Scientist: The target is a DUF211 domain-containing protein from Halobacteria, possibly a single domain of it: MAAVRRLVIDVLKPHDPPLLTFTKQLAEIESVEGVTSSLIELDQEVQNIKLTFESDDLDFEAIDETIENLGGSVHSVDQVACGDSVVTDRRTLQDG

The starting binder is a 124-residue nanobody: EVQLVESGGGVVQPGGSLRLSCAASGFTFSSYFMYWYRQAAGIERELIASISTSGSTYYVDSVKGRFTISRDNSENTMYLQMNSLRAEDTGLYYCTADKATIEDGELTMGKGYWGQGTLVTVSS

Predicted starting complex, target first:
């Protein structure tokens, strides 16, 4: 399987931990070089957030396991970029 | 050169107090989010407290009400006041710093800076 270089996912997470702390924990995953998080929407009990991970070789199982250990769940996988020929736009790949 | 240097660890009796310090240099301290982690023997490092650039704080349940995180941007120093210490608080305490970039509603983080840790031993 070609290396996963970018992963864009929607995640549902509880109110705690706060987004900043949640994102820090994801940034500390060994395979993750950087993570961007943004709030899509908020309800009384759950936050829907978009996460973009970047690396030379992302470990999706580690990301998913960490999210679940923090009380979150992956809602959807929006984008996956694999291989050596990933073309990175200067703008983010968010759909807004 | 970036440095984070923890101090204030030591041996204390149960019920006692300690104040940890984290002295920072080599970066713009006021622009960084600051965190305390601890590591007990045989256990992964765990986050225990955080403080934002604006001073907003978060604590895990096991330390809530006993520990207080604070920062002094004029001294480039973060603190952890630890009260009512218990044997299970024994461990190596690390400070860590991360610059979160916020642009167009997006929060971006990379790898943070880490200190070497200071040892806290709570024993009778």
């Amino acid at each position: 399987m070609a290396a996963v270089r970018r992963l864009v996912i929607d995640v549902l997470k509880p109110h705690d931990p706060p987004l900043l702390t949640f994102t820090k924990q994801l940034a500390e995953i060994e395979s993750v070089e950087g993570v961007t998080s943004s709030l899509i929407e908020l309800d009384q009990e759950v936050q829907n957030i978009k996460l973009t991970f970047e690396s030379d070789d992302l470990d999706f199982e580690a990301i998913d396991e960490t999210i679940e250990n923090l009380g979150g769940s992956v809602h959807s996988v929006d984008q996956v970029a694999c291989g050596d020929s990933v073309v990175t736009d200067r703008r983010t790949l968010q759909d807004g | 050169e970036v440095q984070l240097v923890e101090s204030g660890g030591g041996v204390v009796q149960p019920g006692g107090s300690l104040r940890l310090s984290c002295a920072a240099s080599g970066f713009t301290f006021s622009s960084y989010f600051m965190y305390w982690y601890r590591q007990a023997a045989g256990i992964e490092r765990e986050l225990i407290a955080s403080i934002s650039t604006s001073g907003s704080t978060y604590y895990v349940d096991s330390v809530k009400g006993r520990f207080t995180i604070s920062r002094d941007n004029s001294e480039n120093t973060m603190y952890l006041q630890m009260n009512s210490l218990r044997a299970e608080d024994t461990g190596l305490y690390y400070c860590t710093a991360d610059k979160a970039t916020i642009e167009d509603g997006e929060l971006t983080m990379g790898k943070g800076y880490w200190g070497q840790g200071t040892l806290v031993t709570v024993s009778s």

Where does it sit on the target?

Colleague: It covers the target's helix from Leu19 to Glu28, the flanking loops, and the strand from Glu33 to Ser38, with which the binder's CDR3 pairs backbone to backbone. Numbering runs sequentially along each chain, without an antibody scheme. All structures and outcomes here come from comparing computed models, and none is measured.

Scientist: For the first trial, tell me whether the binder's p.Met109Leu variant gains or loses affinity.

Colleague: It loses predicted affinity. Met109 in CDR3 lies against the target's Leu20, Thr23 and Lys24, and its backbone hydrogen-bonds to that of target Val35. The variant cannot be placed reliably, so I can only infer that branched leucine fits less well than flexible methionine. The starting design remains the current lead.

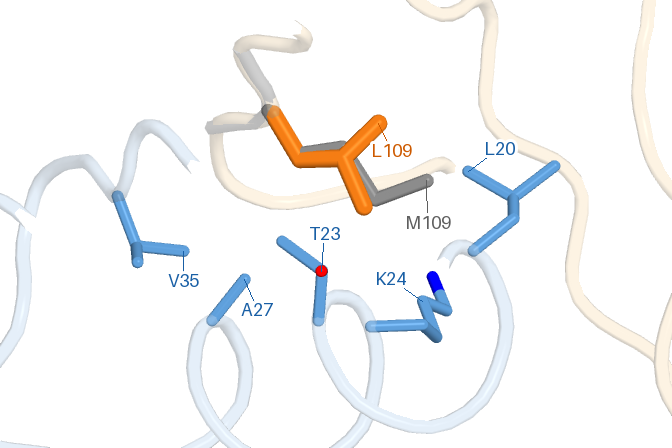
The p.Met109Leu substitution beside target Leu20, Thr23, Lys24 and Val35, with the old side chain gray, the new one orange and target residues blue. These views use one predicted model apiece and draw its polar contacts as dashes; the text counts only contacts that most of the models share.

Scientist: With p.Lys111Leu, does the binder become less sticky?

Colleague: Yes, less sticky in the prediction. Lys111 in CDR3 hydrogen-bonds to the target backbone at Ala27, Ile29 and Val32, where the helix gives way to a loop. Leucine's side chain cannot donate such bonds, a likely cause, although the variant's pose is uncertain.

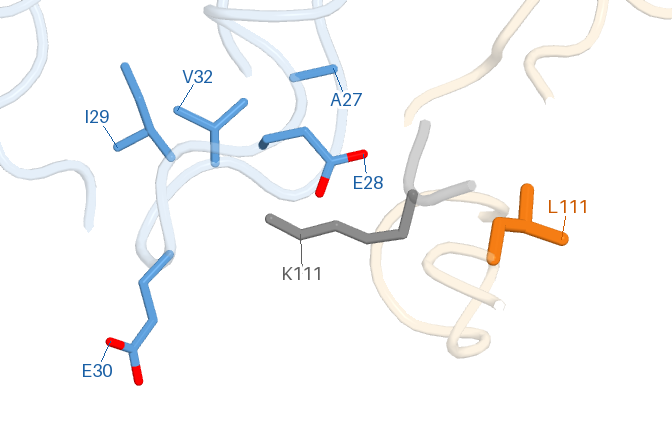
The p.Lys111Leu variant laid onto the earlier pose, near target Ala27, Ile29 and Val32.

Scientist: Should p.Leu107Ile be considered a gain-of-binding variant?

Colleague: Yes, the predicted gain is large, and it becomes the current lead. Leu107 in CDR3 touches the target's Leu19, Leu20 and Thr23 and pairs with the backbone of its Ser37. Isoleucine keeps all but the Thr23 contact, so contacts alone don't explain the gain. Perhaps its beta-branched shape favors the extended backbone needed for strand pairing.

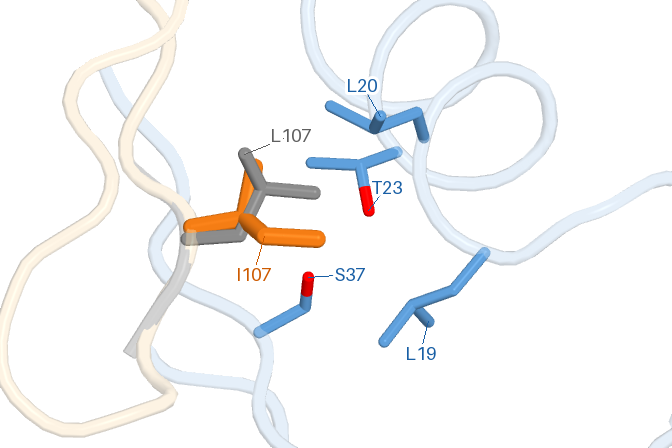
The p.Leu107Ile substitution beside target Leu19, Leu20, Thr23 and Ser37.

Scientist: Is p.Met109Arg expected to be affinity-enhancing or affinity-reducing?

Colleague: It is expected to be strongly reducing, and no dependable pose emerges. Arginine would bring a positive charge where methionine meets the target's Leu20, Thr23 and Lys24. Since leucine also loses, this spot seems to need both nonpolar character and a particular shape.

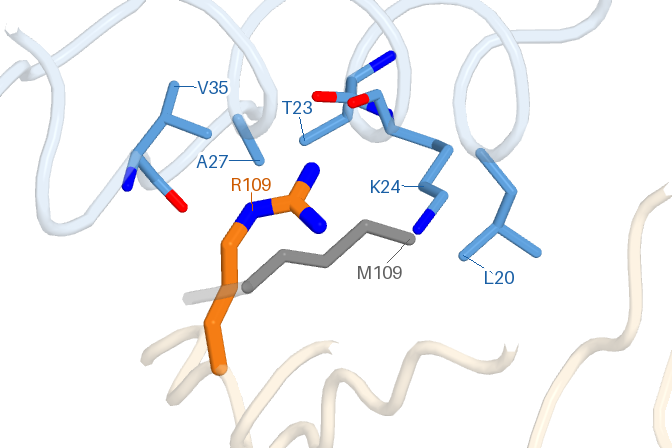
The p.Met109Arg variant laid onto the earlier pose, near target Leu20, Thr23 and Lys24.

Scientist: Could you estimate whether p.Ile107Trp strengthens, weakens or preserves binding?

Colleague: It weakens predicted binding greatly. The variant's placement is unresolved, but an indole ring may be too bulky for the space isoleucine fills against the target's Leu19 and Leu20.

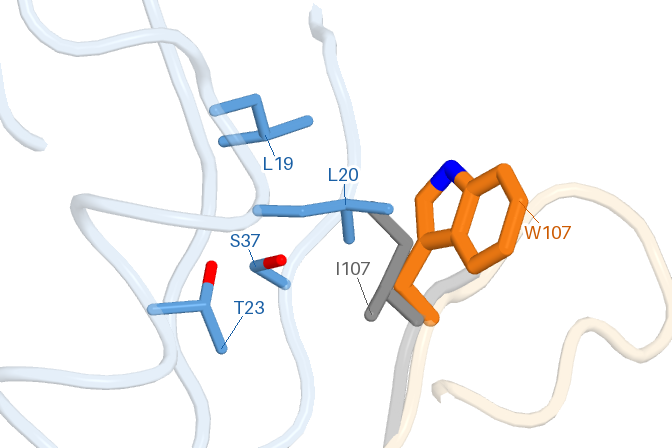
The p.Ile107Trp substitution with target Leu19, Leu20, Thr23 and Ser37.

Scientist: Tell me whether p.Lys111Trp gains or loses affinity.

Colleague: It loses a great deal of predicted affinity. In the current lead, Lys111 bonds to the target backbone at Ala27, Glu28, Ile29 and Val32. Tryptophan yields no trustworthy pose, and presumably its rigid ring cannot stand in for a small charged amine among those carbonyls.

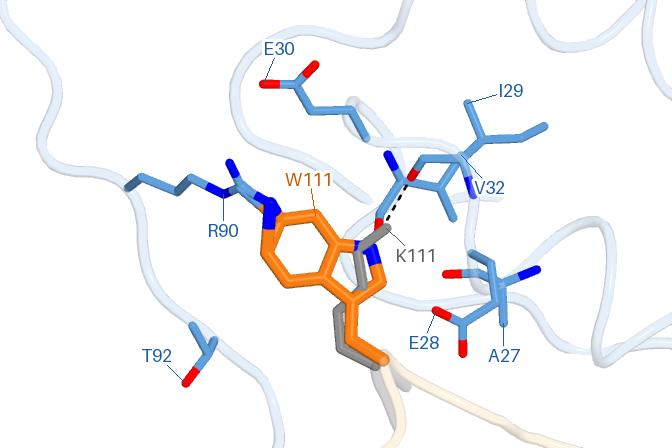
The p.Lys111Trp substitution with target Ala27 through Glu30, Val32, Arg90 and Thr92.

Scientist: With p.Gly112Ser, does the binder become less sticky?

Colleague: Yes, less sticky as modelled. Gly112 in CDR3 bonds to target Glu28 through its backbone. Serine bonds to target Lys24 and Glu28, and binder Met109 gains contact with target Ala27. However, binder Lys111 loses its bonds to target Ala27, Glu28 and Ile29, which may cost more than the new contacts repay.

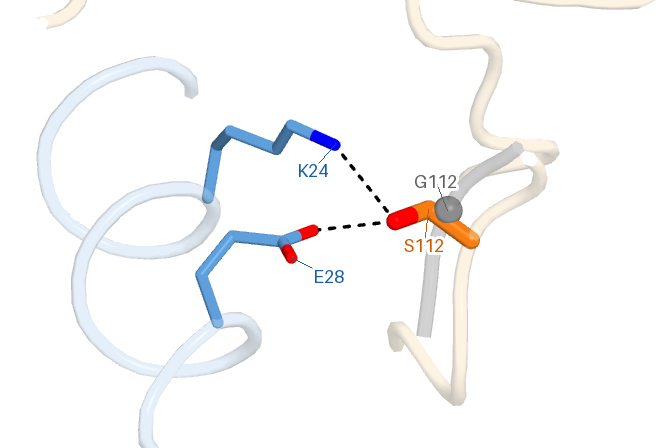
The p.Gly112Ser substitution beside target Lys24 and Glu28.

Scientist: Should p.Phe33His count as a gain-of-binding variant?

Colleague: Yes, it gains predicted binding and joins Ile107 in the current lead. Either ring at this CDR1 position rests on target Leu20, and binder Met109 now reaches target Ala27. A smaller, more polar ring may settle in better, but the contacts give no firm explanation.

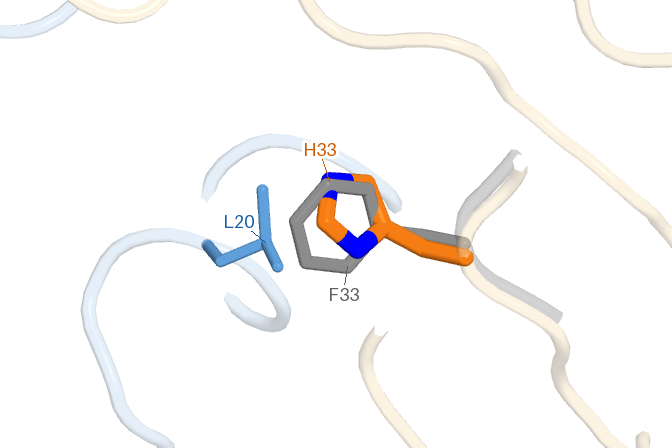
The p.Phe33His substitution beside target Leu20.

Scientist: Is p.Tyr35Lys expected to enhance or reduce affinity?

Colleague: It is expected to reduce it sharply. Tyr35 in CDR1 lies against target Lys24. The variant has no reliable pose, but trading that ring for a positive charge probably sacrifices packing and invites repulsion.

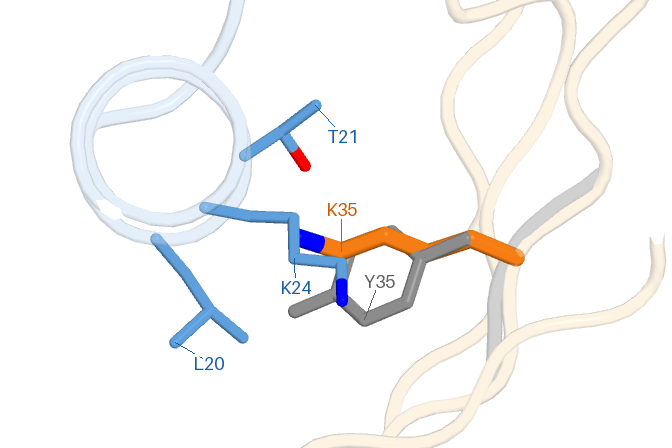
The p.Tyr35Lys variant laid onto the earlier pose, near target Leu20, Thr21 and Lys24.

Scientist: By your best estimate, does p.Lys111Gly strengthen, weaken or preserve binding?

Colleague: It weakens computed binding severely. Lysine's bonds to the target backbone vanish, and glycine only grazes target Glu33. Binder Met109 also leaves target Ala27, and binder Gly112 loses its bond to target Glu28. Since removing the side chain hurts too, the missing amine seems a better explanation than crowding at this position.

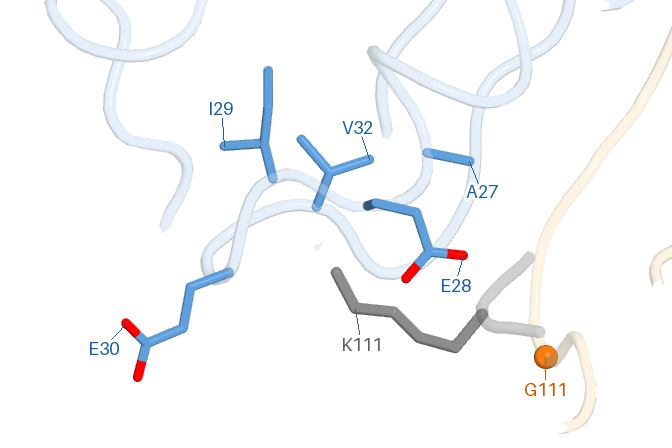
The p.Lys111Gly substitution near target Ala27, Glu28, Ile29 and Val32.

Scientist: Tell me whether p.Ser50Pro gains or loses affinity.

Colleague: It loses heavily in predicted affinity. Ser50 in CDR2 hydrogen-bonds to target Thr21, whereas proline merely brushes that residue and its neighbor Leu20. Other contacts shift too: binder Tyr37 engages target Lys24 and Glu28, while binder Thr96 loses its packing against the former and Gly112 its bond to the latter. Proline lacks the hydroxyl and may also distort the binder's backbone.

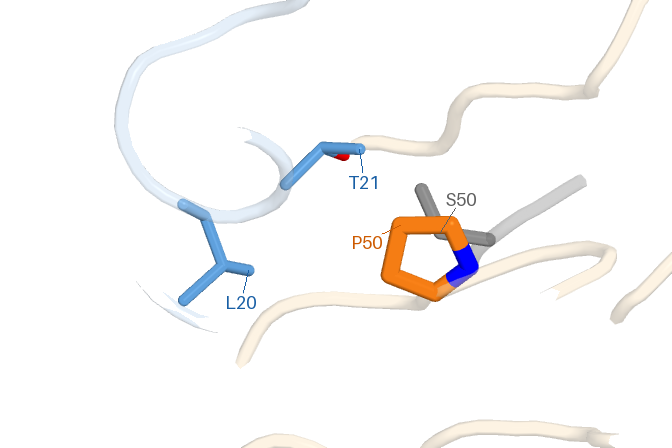
The p.Ser50Pro substitution beside target Leu20 and Thr21.

Scientist: Does p.Asp104Gly make the binder less sticky?

Colleague: No, it is predicted to be about equally sticky. Neither residue at this CDR3 position makes lasting contact with the target, which probably explains the indifference. The current lead keeps Asp104.

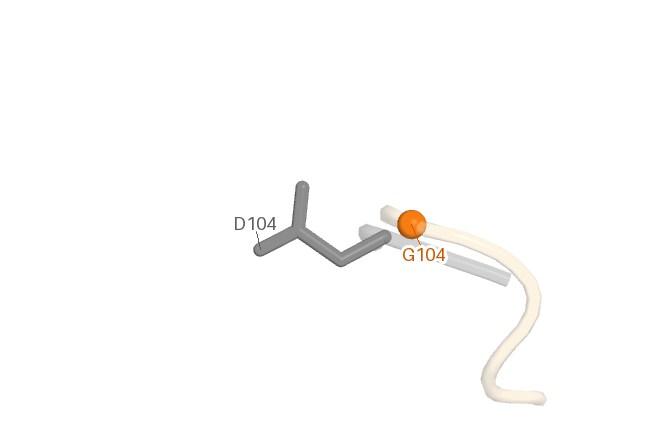
The p.Asp104Gly substitution, with no target residue close enough to be drawn.

Scientist: Should the reversal, p.Ile107Leu, be considered a gain-of-binding variant?

Colleague: No, it loses predicted binding. Leucine keeps isoleucine's contacts and regains target Thr23, but binder Met109 comes away from target Leu20. This trial agrees with the earlier comparison: a side chain that touches more residues need not fit better.

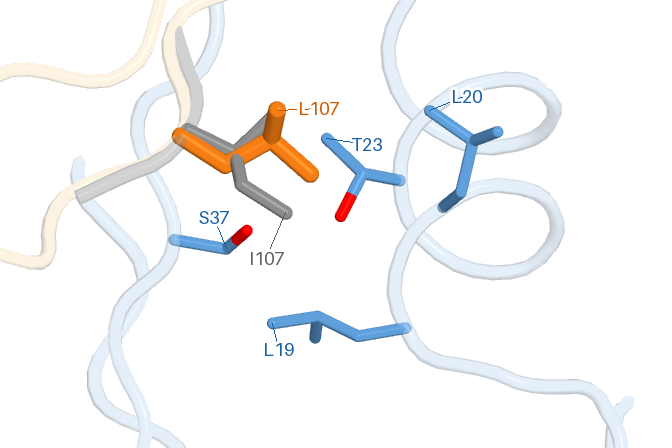
The p.Ile107Leu substitution beside target Leu19, Leu20, Thr23 and Ser37.

Scientist: On the current lead, is p.Lys111Leu expected to enhance or reduce affinity?

Colleague: It is expected to reduce it, this time greatly, and the pose is again uncertain. Binder Ile107 and His33 apparently cannot compensate for losing lysine's bonds to target Ala27, Ile29 and Val32.

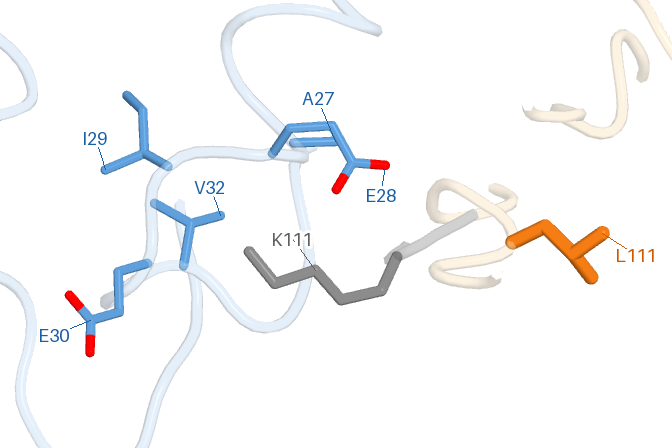
The p.Lys111Leu variant laid onto the preceding design's pose, near target Ala27, Ile29 and Val32.

Scientist: Could you estimate whether p.Tyr35Arg strengthens, weakens or preserves binding?

Colleague: It weakens modelled binding greatly. Arginine still lies against target Lys24, and binder Tyr37 gains a bond to target Gln25. But binder Leu47 and Ser50 lose their hold on target Thr21, as does binder Tyr58 on target Asp16. Taken with the lysine trial, this suggests a neutral ring suits the position better than a positive chain.

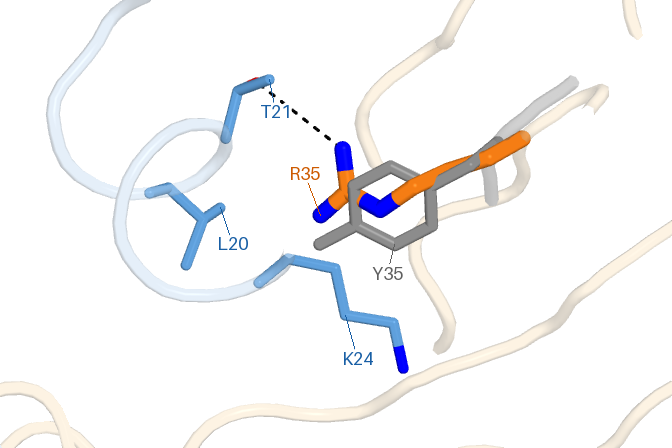
The p.Tyr35Arg substitution beside target Leu20, Thr21 and Lys24.

Scientist: Tell me whether p.Asp98Ser gains or loses affinity.

Colleague: It gains predicted affinity and is carried into the current lead. Asp98 in CDR3 forms a salt bridge with target Lys24 but sits near the target's negative Glu28. Serine hydrogen-bonds to the same lysine without that like-charge pairing. The relief plausibly outweighs losing both the salt bridge and binder Met109's contact with target Ala27.

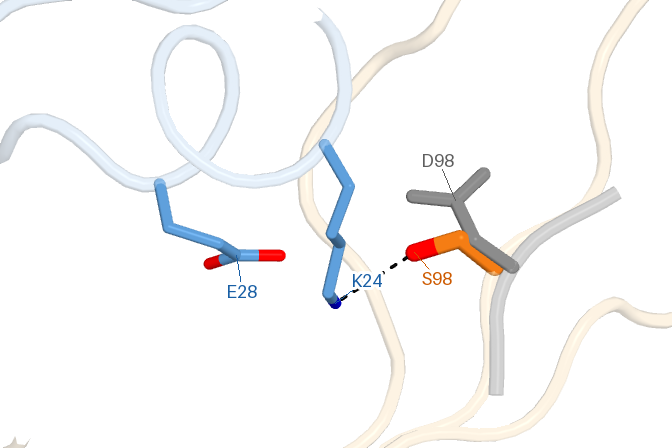
The p.Asp98Ser substitution beside target Lys24 and Glu28.

Scientist: With p.Tyr58Phe, does the binder become less sticky?

Colleague: No, about equally sticky by prediction, so tyrosine stays. Both rings at this CDR2 position cover the target's Asp16, Pro17 and Pro18, and only tyrosine reaches its Thr21. The ring seems to matter more than the hydroxyl.

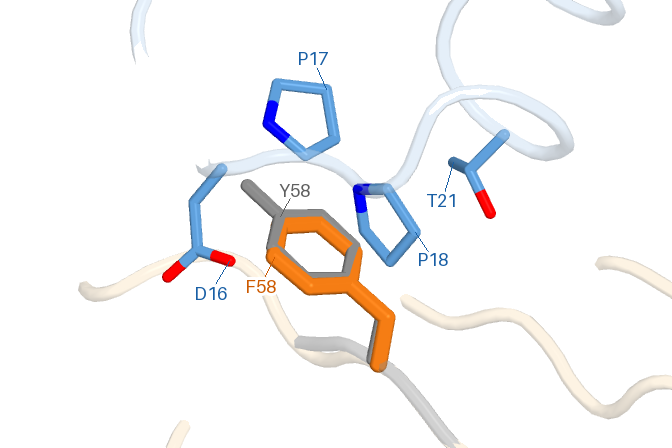
The p.Tyr58Phe substitution beside target Asp16, Pro17, Pro18 and Thr21.

Scientist: Should p.Gly105Asn be considered a gain-of-binding variant?

Colleague: No, the predicted effect is about neutral, and glycine stays. Gly105 in CDR3 skims the target's Ser37 and Ser38. Asparagine does likewise and also grazes target Leu39, while binder Ile107 picks up target Thr23. These additions apparently count for little.

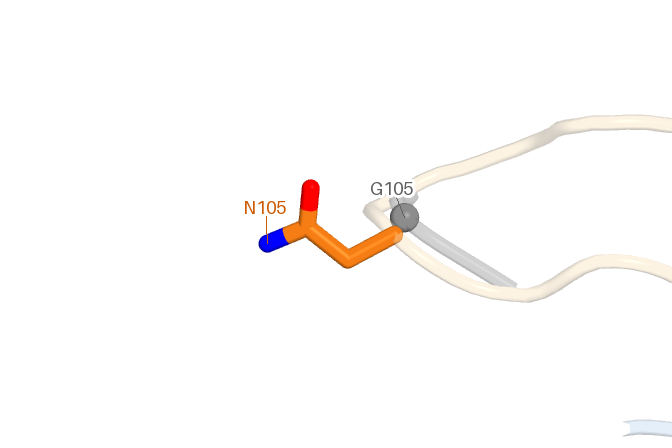
The p.Gly105Asn substitution, with no target residue close enough to be drawn.

Scientist: Which design is best overall?

Colleague: The one combining p.Phe33His, p.Asp98Ser and p.Leu107Ile. It ranks far above the start, and its interface is predicted with confidence.

Its sequence is: EVQLVESGGGVVQPGGSLRLSCAASGFTFSSYHMYWYRQAAGIERELIASISTSGSTYYVDSVKGRFTISRDNSENTMYLQMNSLRAEDTGLYYCTASKATIEDGEITMGKGYWGQGTLVTVSS

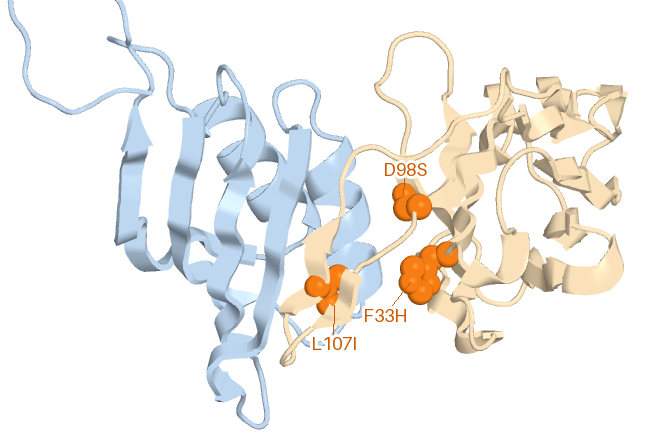
The whole final complex, with the target pale blue, the binder pale orange, and the binder's His33, Ser98 and Ile107 side chains as orange spheres.

Scientist: What does this target want from a binder?

Colleague: The predictions favor a CDR3 that pairs with the target strand at Val35 and Ser37 while laying nonpolar side chains on the helix, with isoleucine at binder position 107 and methionine at 109 the best of those tried. They also favor lysine at 111, bonding to the target backbone at the helix end, with glycine at 112 beside it.

Along the helix, they favor binder His33 on target Leu20, a hydroxyl from binder Ser50 for target Thr21, and the binder's aromatic Tyr35 and small, neutral Ser98 around target Lys24. Either tyrosine or phenylalanine at binder position 58 covers the target's proline loop, and positions 104 and 105 tolerate the substitutions tried.

In the binder, they disfavor positive charge at 35 or 109, negative charge at 98, proline at 50, a bulky ring at 107, and changes that remove or dislodge the amine of Lys111.